# Fitting a nanobody to a sheet and its loops

How does a binder grip a surface where greasy side chains, aromatic rings and charges lie side by side? It has to cover the nonpolar parts while finding partners for the polar groups it takes away from water. We meet that problem on a patch of strands and loops in UDP-4-amino-4,6-dideoxy-N-acetyl-beta-L-altrosamine N-acetyltransferase from Helicobacter pylori.

Here is our target: PNTALWMYSAFISLKTHLQFIEDLKNSPSHHYFLFKEEGVYLGVGSITKINFFHKHGYLGIYKNPFLKNGGETILKALECIAFEEFQLHSLHLEVMENNFKAIAFYEKNHYELEGRLKGFISKDKEFIDVLLYYKDKKKYNGQSALKF

And here is the starting nanobody: EVQLQASGGGLVQAGGSLRLSCAASGRTSDILAMAWFRQAPGKEREFVTAIDVSDGSTSYTDSVKGRFTISRDNAKNTVYLEMNSLKPEDTAVYYCATLQLGEIAGGSGPGLSAYWGQGTQVTVSS

Co-folded model of the target and the binder:
Amino acid sequence: PNTALWMYSAFISLKTHLQFIEDLKNSPSHHYFLFKEEGVYLGVGSITKINFFHKHGYLGIYKNPFLKNGGETILKALECIAFEEFQLHSLHLEVMENNFKAIAFYEKNHYELEGRLKGFISKDKEFIDVLLYYKDKKKYNGQSALKF
Amino acid sequence: EVQLQASGGGLVQAGGSLRLSCAASGRTSDILAMAWFRQAPGKEREFVTAIDVSDGSTSYTDSVKGRFTISRDNAKNTVYLEMNSLKPEDTAVYYCATLQLGEIAGGSGPGLSAYWGQGTQVTVSS
Repeated sequence: PNTALWMYSAFISLKTHLQFIEDLKNSPSHHYFLFKEEGVYLGVGSITKINFFHKHGYLGIYKNPFLKNGGETILKALECIAFEEFQLHSLHLEVMENNFKAIAFYEKNHYELEGRLKGFISKDKEFIDVLLYYKDKKKYNGQSALKF
Repeated sequence: EVQLQASGGGLVQAGGSLRLSCAASGRTSDILAMAWFRQAPGKEREFVTAIDVSDGSTSYTDSVKGRFTISRDNAKNTVYLEMNSLKPEDTAVYYCATLQLGEIAGGSGPGLSAYWGQGTQVTVSS
């Protein structure tokens, strides 16, 4: 058993039924969560590259492709885990510059642009910039977190 | 790679019934859910129903509740769609789909991927 399994148990008491993906990465710095709500899989969310000394980590959201929506629910759960369970100070992400939907999604959710990696991805014989976004704990709304 | 074979479509009069089946073969160990979608001519593909492989829970779009039933034969990786009280607006190509864990391109962990069958035509005449 690992620490991520215990945190999955803490989320079971919520209206949203959450299920953790065990065995994908058995590492204290990488956690992947499978989210299920009212009988429907919402997607996979991740918190990776966690540094518990410096209190930062990286997030990823991979929505169920059958669903139009669901990303915000996953994001809110990841933020609760990151800022309340893991006690991180900041949560970071990378997005390709041409992923306009993801950029709009994160900016709507109060993530701020902090950098740009120029020519970072090779795709279709072109080089694409990667945008760096973040949110620190001070901008996290703890009232949206559910009690266990 | 998973392969999906849907069958059981056809022509039926309004008020009638049909039973569709979808068999999954190949890489089936990571299937989390199986679903039916449909696409009428000139319209977007829409969700109809799904069943969770692990606990059997089901979901339905509002327009088919009470008329359609999804079920699954766990031993055969096969799902069925019983369609009753069919209406002309149910006319569409019906697609079977799986939702399964897969590797994320460029990443180092899993995500959810959808896999689709070729579809089977259902035509409901008035």

Every structure and binding effect I describe is a computed prediction, not an experimental measurement. Numbering is sequential along each chain, with no antibody scheme. Each step modifies the best design so far, which I call the parent sequence.

## CDR3 and the aromatic patch

We begin with S59L, L99S and P110L, and the design ranks worse. In the parent sequence, Leu99 nestles against the target's Tyr41, Asn64, Pro65 and Phe66, Pro110 meets its Leu24 and Tyr32, and Ser59 has no lasting partner. A small, polar serine probably fills the leucine's space poorly, though the variant cannot be placed reliably.

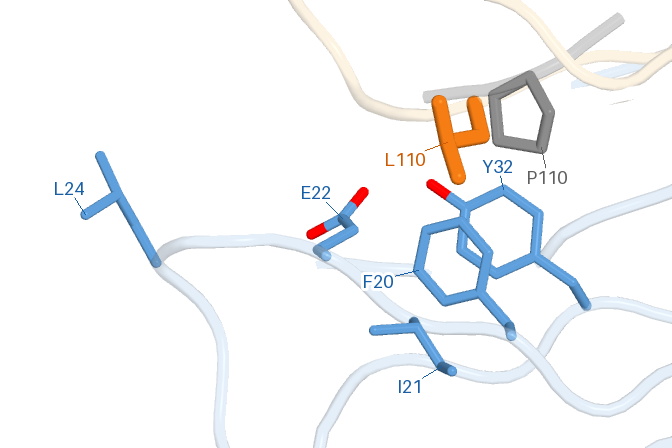
P110L near target Leu24 and Tyr32, with the old side chain gray, the new one orange and target residues blue. The close-ups each come from a single predicted structure, whose polar contacts are dashed; the discussion ignores those that don't recur across predictions.

Next come D52Q, L99I and G109Y, and predicted binding is weaker. The binder's Asp52 forms a salt bridge with target Lys36 and a hydrogen bond with target Tyr41. The new pose is uncertain, but neutral glutamine cannot keep that charge pairing.

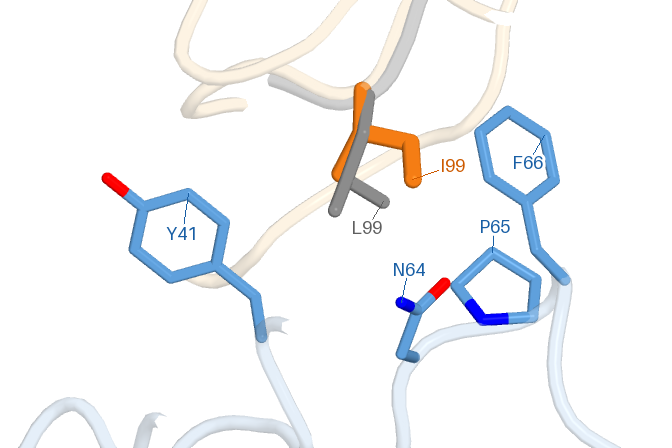
L99I, overlaid on the parent's pose, among target Tyr41, Asn64, Pro65 and Phe66.

With S57M, T98H and L99V, predicted affinity is again lower. The binder's Ser57 and Thr98 only graze the target, so suspicion falls on shortening Leu99, although we have no trustworthy pose to check.

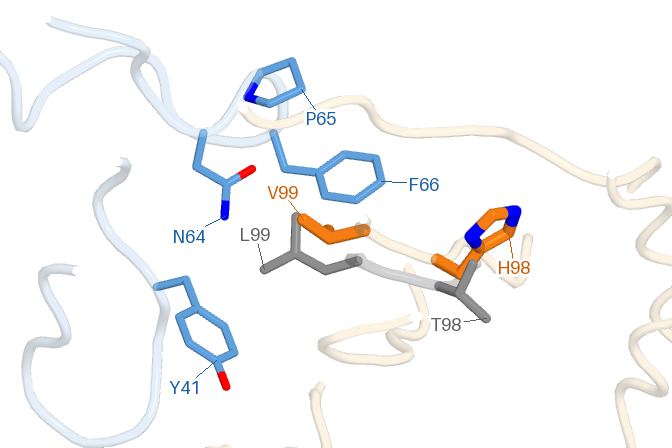
L99V and T98H beside target Tyr41, Asn64, Pro65 and Phe66.

The step combining L32V, L99T and L112T ranks far worse. The binder's Leu32 rests on target Leu34 and Tyr41, while its Leu112 covers target Leu34, Gly43, Val44 and Asn64. Shrinking three leucines plausibly strips away much of the nonpolar contact, and no clear binding mode emerges.

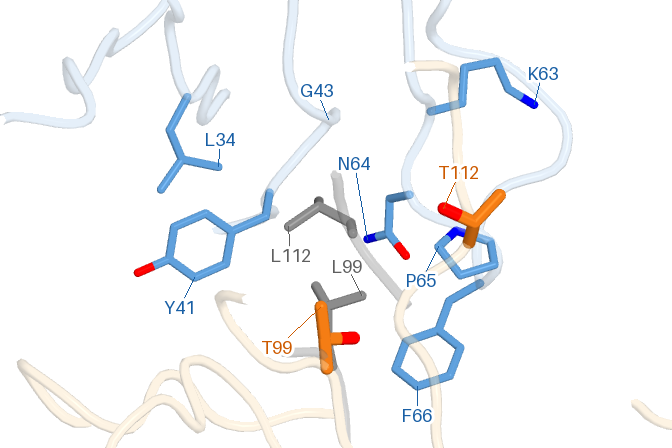
L112T and L99T, overlaid on the parent's pose, near target Leu34, Tyr41 and Asn64.

## CDR1 and the polar contacts

Now take A33E, S108G and S113Y: the modelled interaction gets much weaker. In the parent sequence, Ala33 touches target Tyr41, Ser108 makes a backbone hydrogen bond to target Tyr32, and Ser113 skims target Pro65. A partly buried charge or a floppier loop might be responsible, but the variant's position is unresolved.

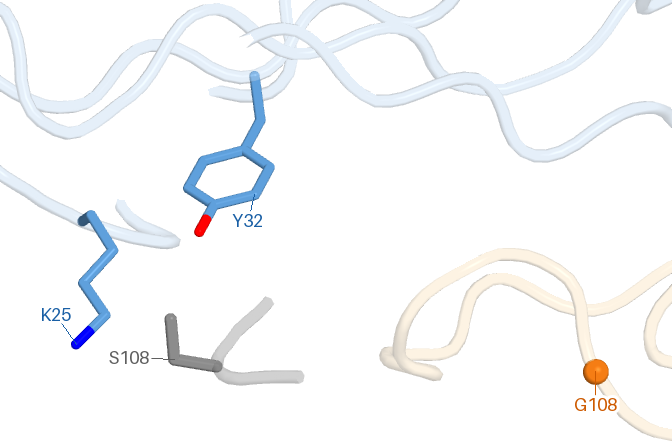
S108G, overlaid on the parent's pose, near target Lys25 and Tyr32.

Still working from the starting design, we apply A33Q, A35Y and S108E, and the result ranks far better. Gln33 keeps the contact with target Tyr41 and adds a hydrogen bond to the backbone of target Gly39. Where Ala35 hardly reaches target Phe66, Tyr35 lies against it and hydrogen-bonds to target Asn64. Glu108 bonds to target Tyr62 instead of Tyr32. Longer side chains with polar tips seem to bridge gaps here, though we cannot apportion the credit. All three substitutions enter the parent sequence.

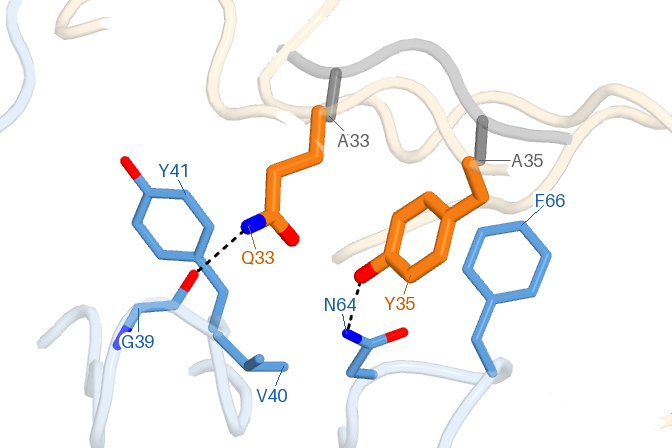
A33Q and A35Y with target Gly39, Tyr41, Asn64 and Phe66.

## Around the target's Phe66 and Tyr32

After S57Y, A97R and L99F, the modelled interface deteriorates sharply. The binder's Ala97 and Leu99 both sit against target Phe66. Larger replacements may crowd that ring, though there is no dependable pose to show it.

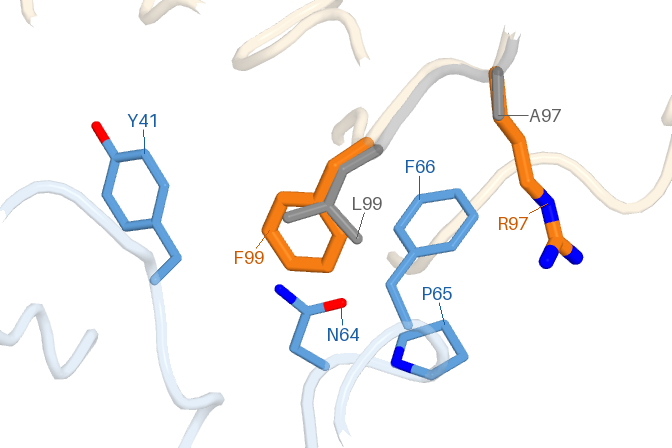
L99F and A97R, overlaid on the parent's pose, near target Tyr41 and Phe66.

L99E, L101F and P110R also give much weaker predicted binding. In the parent sequence, Leu101 contacts target His17, and Pro110 lies against target Phe20 and Tyr32. The variant has no settled placement, perhaps because charges at 99 and 110 are costly to bury.

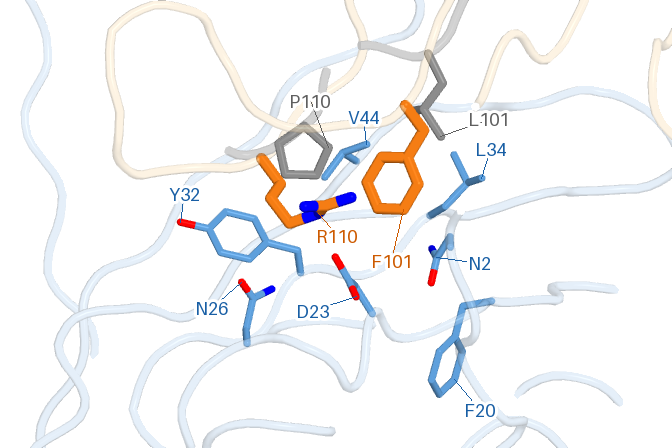
P110R and L101F with target Phe20, Asp23 and Tyr32.

What about Q33M, Y35A and P110Y? Predicted affinity is essentially unchanged, and the parent sequence stays. Met33 and Ala35 lose their predecessors' hydrogen bonds and packing, while Tyr110 keeps contact with target Tyr32. The new ring may compensate, or those bonds may matter less than they appear to; the contacts do not settle it.

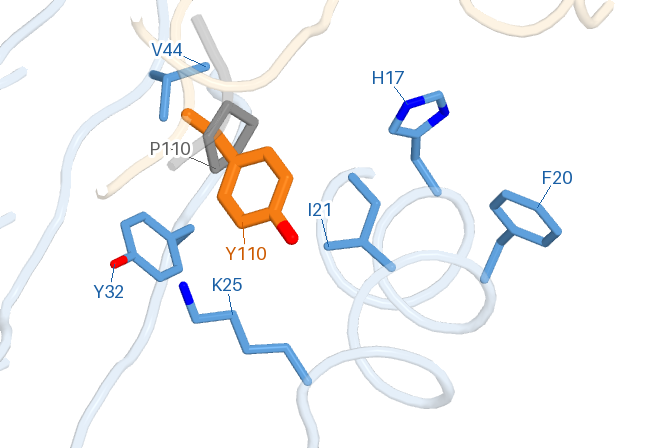
P110Y near target Phe20, Tyr32 and Val44.

With L32I, Q100A and E103F, the design ranks better. The pose shifts, and Ile32 retains target Tyr41 while losing the leucine's contact with target Leu14. Neither Ala100 nor Phe103 holds a steady contact, so the gain has no evident structural explanation. We carry all three forward.

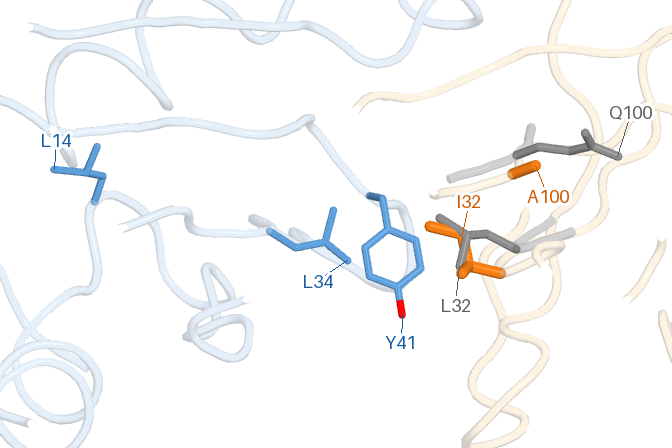
L32I and Q100A with target Leu14, Leu34 and Tyr41.

I32S, D55Q and L99K leave predicted affinity far lower. The binder's Asp55 pairs with target Lys36, and this step removes that negative charge while making two nonpolar contact residues polar. Any of these could hurt, and the new geometry is uncertain.

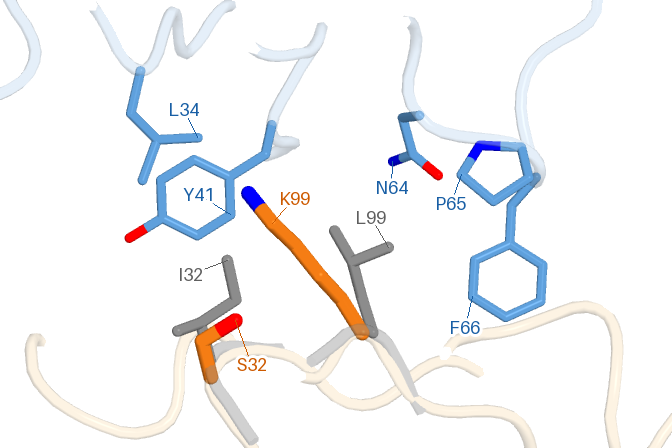
L99K and I32S, overlaid on the parent's pose, near target Leu34, Tyr41 and Phe66.

## CDR3 across the strands

Under L99I, P110Y and L112M, the modelled interaction gets weaker. In a shifted pose, Met112 preserves the leucine's contacts, and both Tyr110 and Phe103 gain target Phe20. Ile99, however, loses target Tyr41 and Pro65. That suggests shape matters at 99, since isoleucine is similarly greasy but branches closer to the backbone.

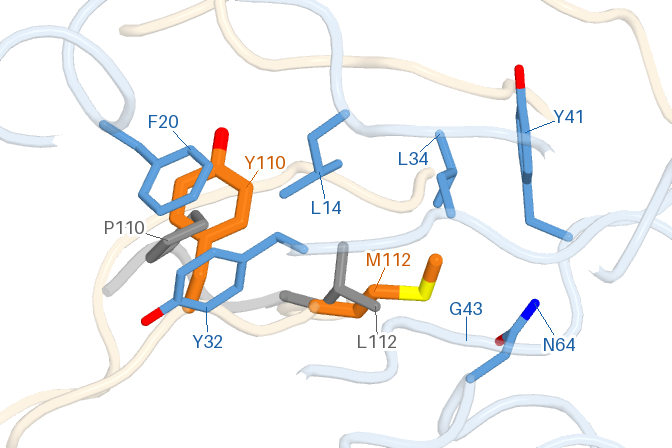
L112M and P110Y with target Phe20, Tyr32, Gly43 and Asn64.

The next step, Q33L, A105S and P110I, ranks far worse. Ile110 still meets target Tyr32, and position 105 remains unengaged. Leu33 touches target Tyr41 but cannot make glutamine's hydrogen bonds to the backbone of target Gly39 and Tyr41. The pose also moves, separating binder Glu44 from target Lys68 and binder Leu99 from target Tyr41. Together, these losses probably explain the drop.

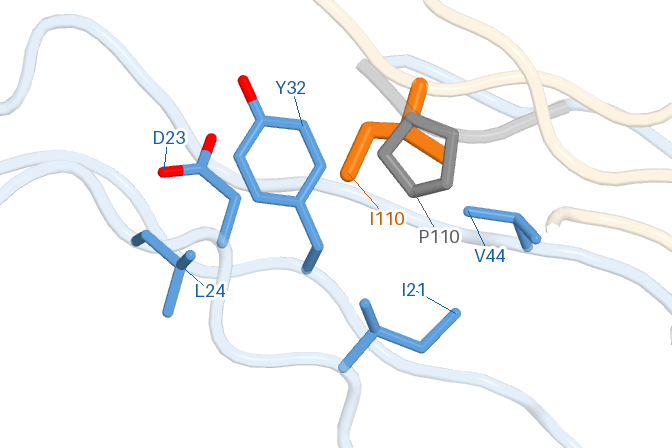
P110I near target Leu24, Tyr32 and Val44.

For Y115E together with L99F and P110N, predicted binding is much weaker. The binder's Tyr115 only brushes target Phe66, so disturbed packing at 99 and 110 is the likelier cause, although no reliable pose supports this.

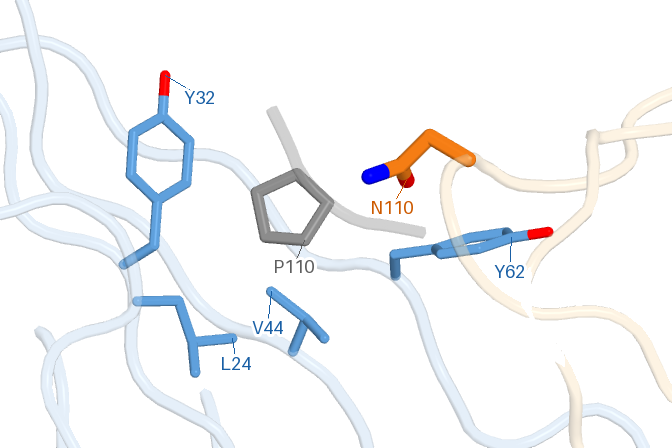
P110N, overlaid on the parent's pose, near target Tyr32, Val44 and Tyr62.

With Y35N, A97Y and P110V, the modelled interface deteriorates greatly. Asparagine may be too short to reproduce Tyr35's contacts with target Asn64 and Phe66, and tyrosine may overfill Ala97's space. Again, the variant's placement is in doubt.

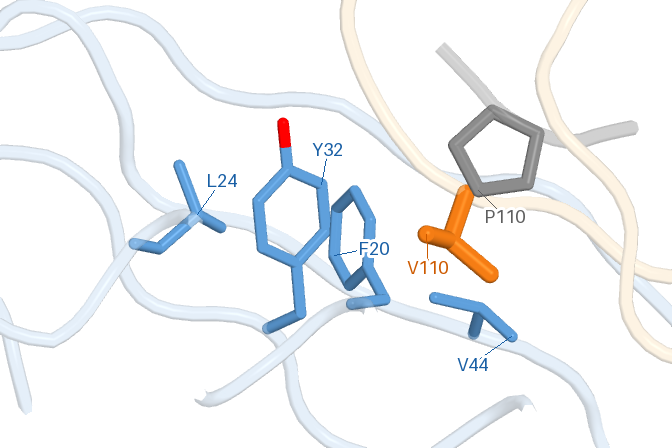
P110V near target Phe20, Leu24, Tyr32 and Val44.

G102I, I104N and G109N make the modelled interaction stronger, and we keep them. Ile102 has no stable partner, Asn104 gives up isoleucine's packing against target Tyr62, and Asn109 only grazes that ring. Elsewhere, though, binder Phe103 gains target Tyr32, and binder Pro110 gains target Val44 and Tyr62. The benefit may therefore come indirectly, from how the loop settles.

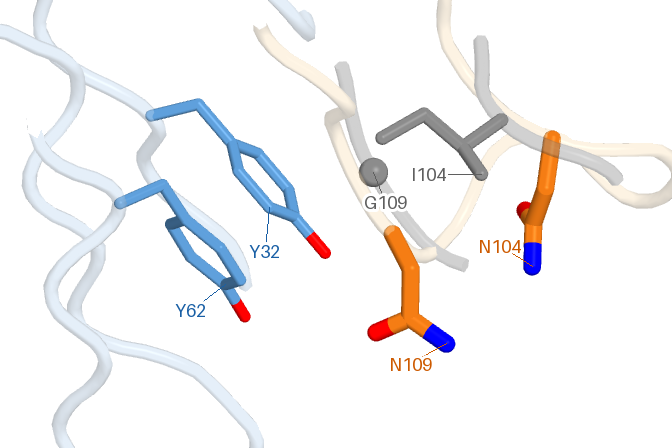
G109N and I104N with target Tyr32 and Tyr62.

## The whole interface

That design is the best overall, ranking far better than the start, with a confidently predicted interface. It carries L32I, A33Q, A35Y, Q100A, G102I, E103F, I104N, S108E and G109N.

Here is its sequence: EVQLQASGGGLVQAGGSLRLSCAASGRTSDIIQMYWFRQAPGKEREFVTAIDVSDGSTSYTDSVKGRFTISRDNAKNTVYLEMNSLKPEDTAVYYCATLALIFNAGGENPGLSAYWGQGTQVTVSS

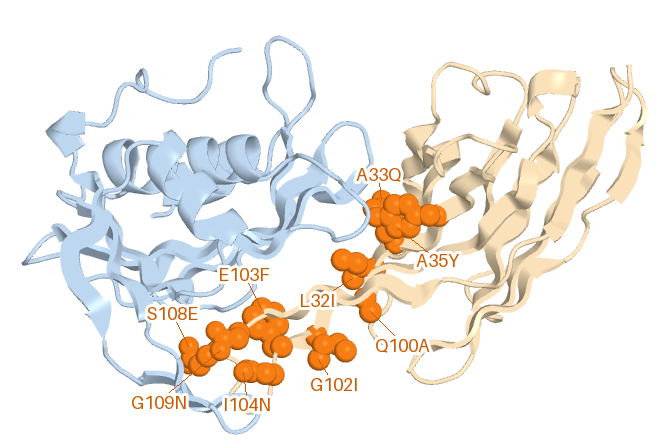
The final complex, with the target pale blue, the binder pale orange and side chains that differ from the start as orange spheres.

So what does this target want? Because substitutions always come in groups, preferences at single positions remain inferences. The predictions favor leucine at binder position 99, where every step that replaces it ranks worse. Alongside it, the binder's Tyr35, Phe37, Ala97, Ala114 and Trp116 surround target Phe66. On the strands, they favor nonpolar cover from binder Ile32, Phe103, Pro110 and Leu112.

Around that packing, the favored design supplies polar partners: Gln33 for the target's backbone, Tyr35 for its Asn64, Asp52 and Asp55 for its Lys36, and Glu44 for its Lys68. Remember, though, that one variant holds its rank without Gln33 and Tyr35.

The predictions argue against bulk at binder position 97, charge at 99 or 110, shrinking the contact leucines, and neutralizing the aspartates that face target Lys36.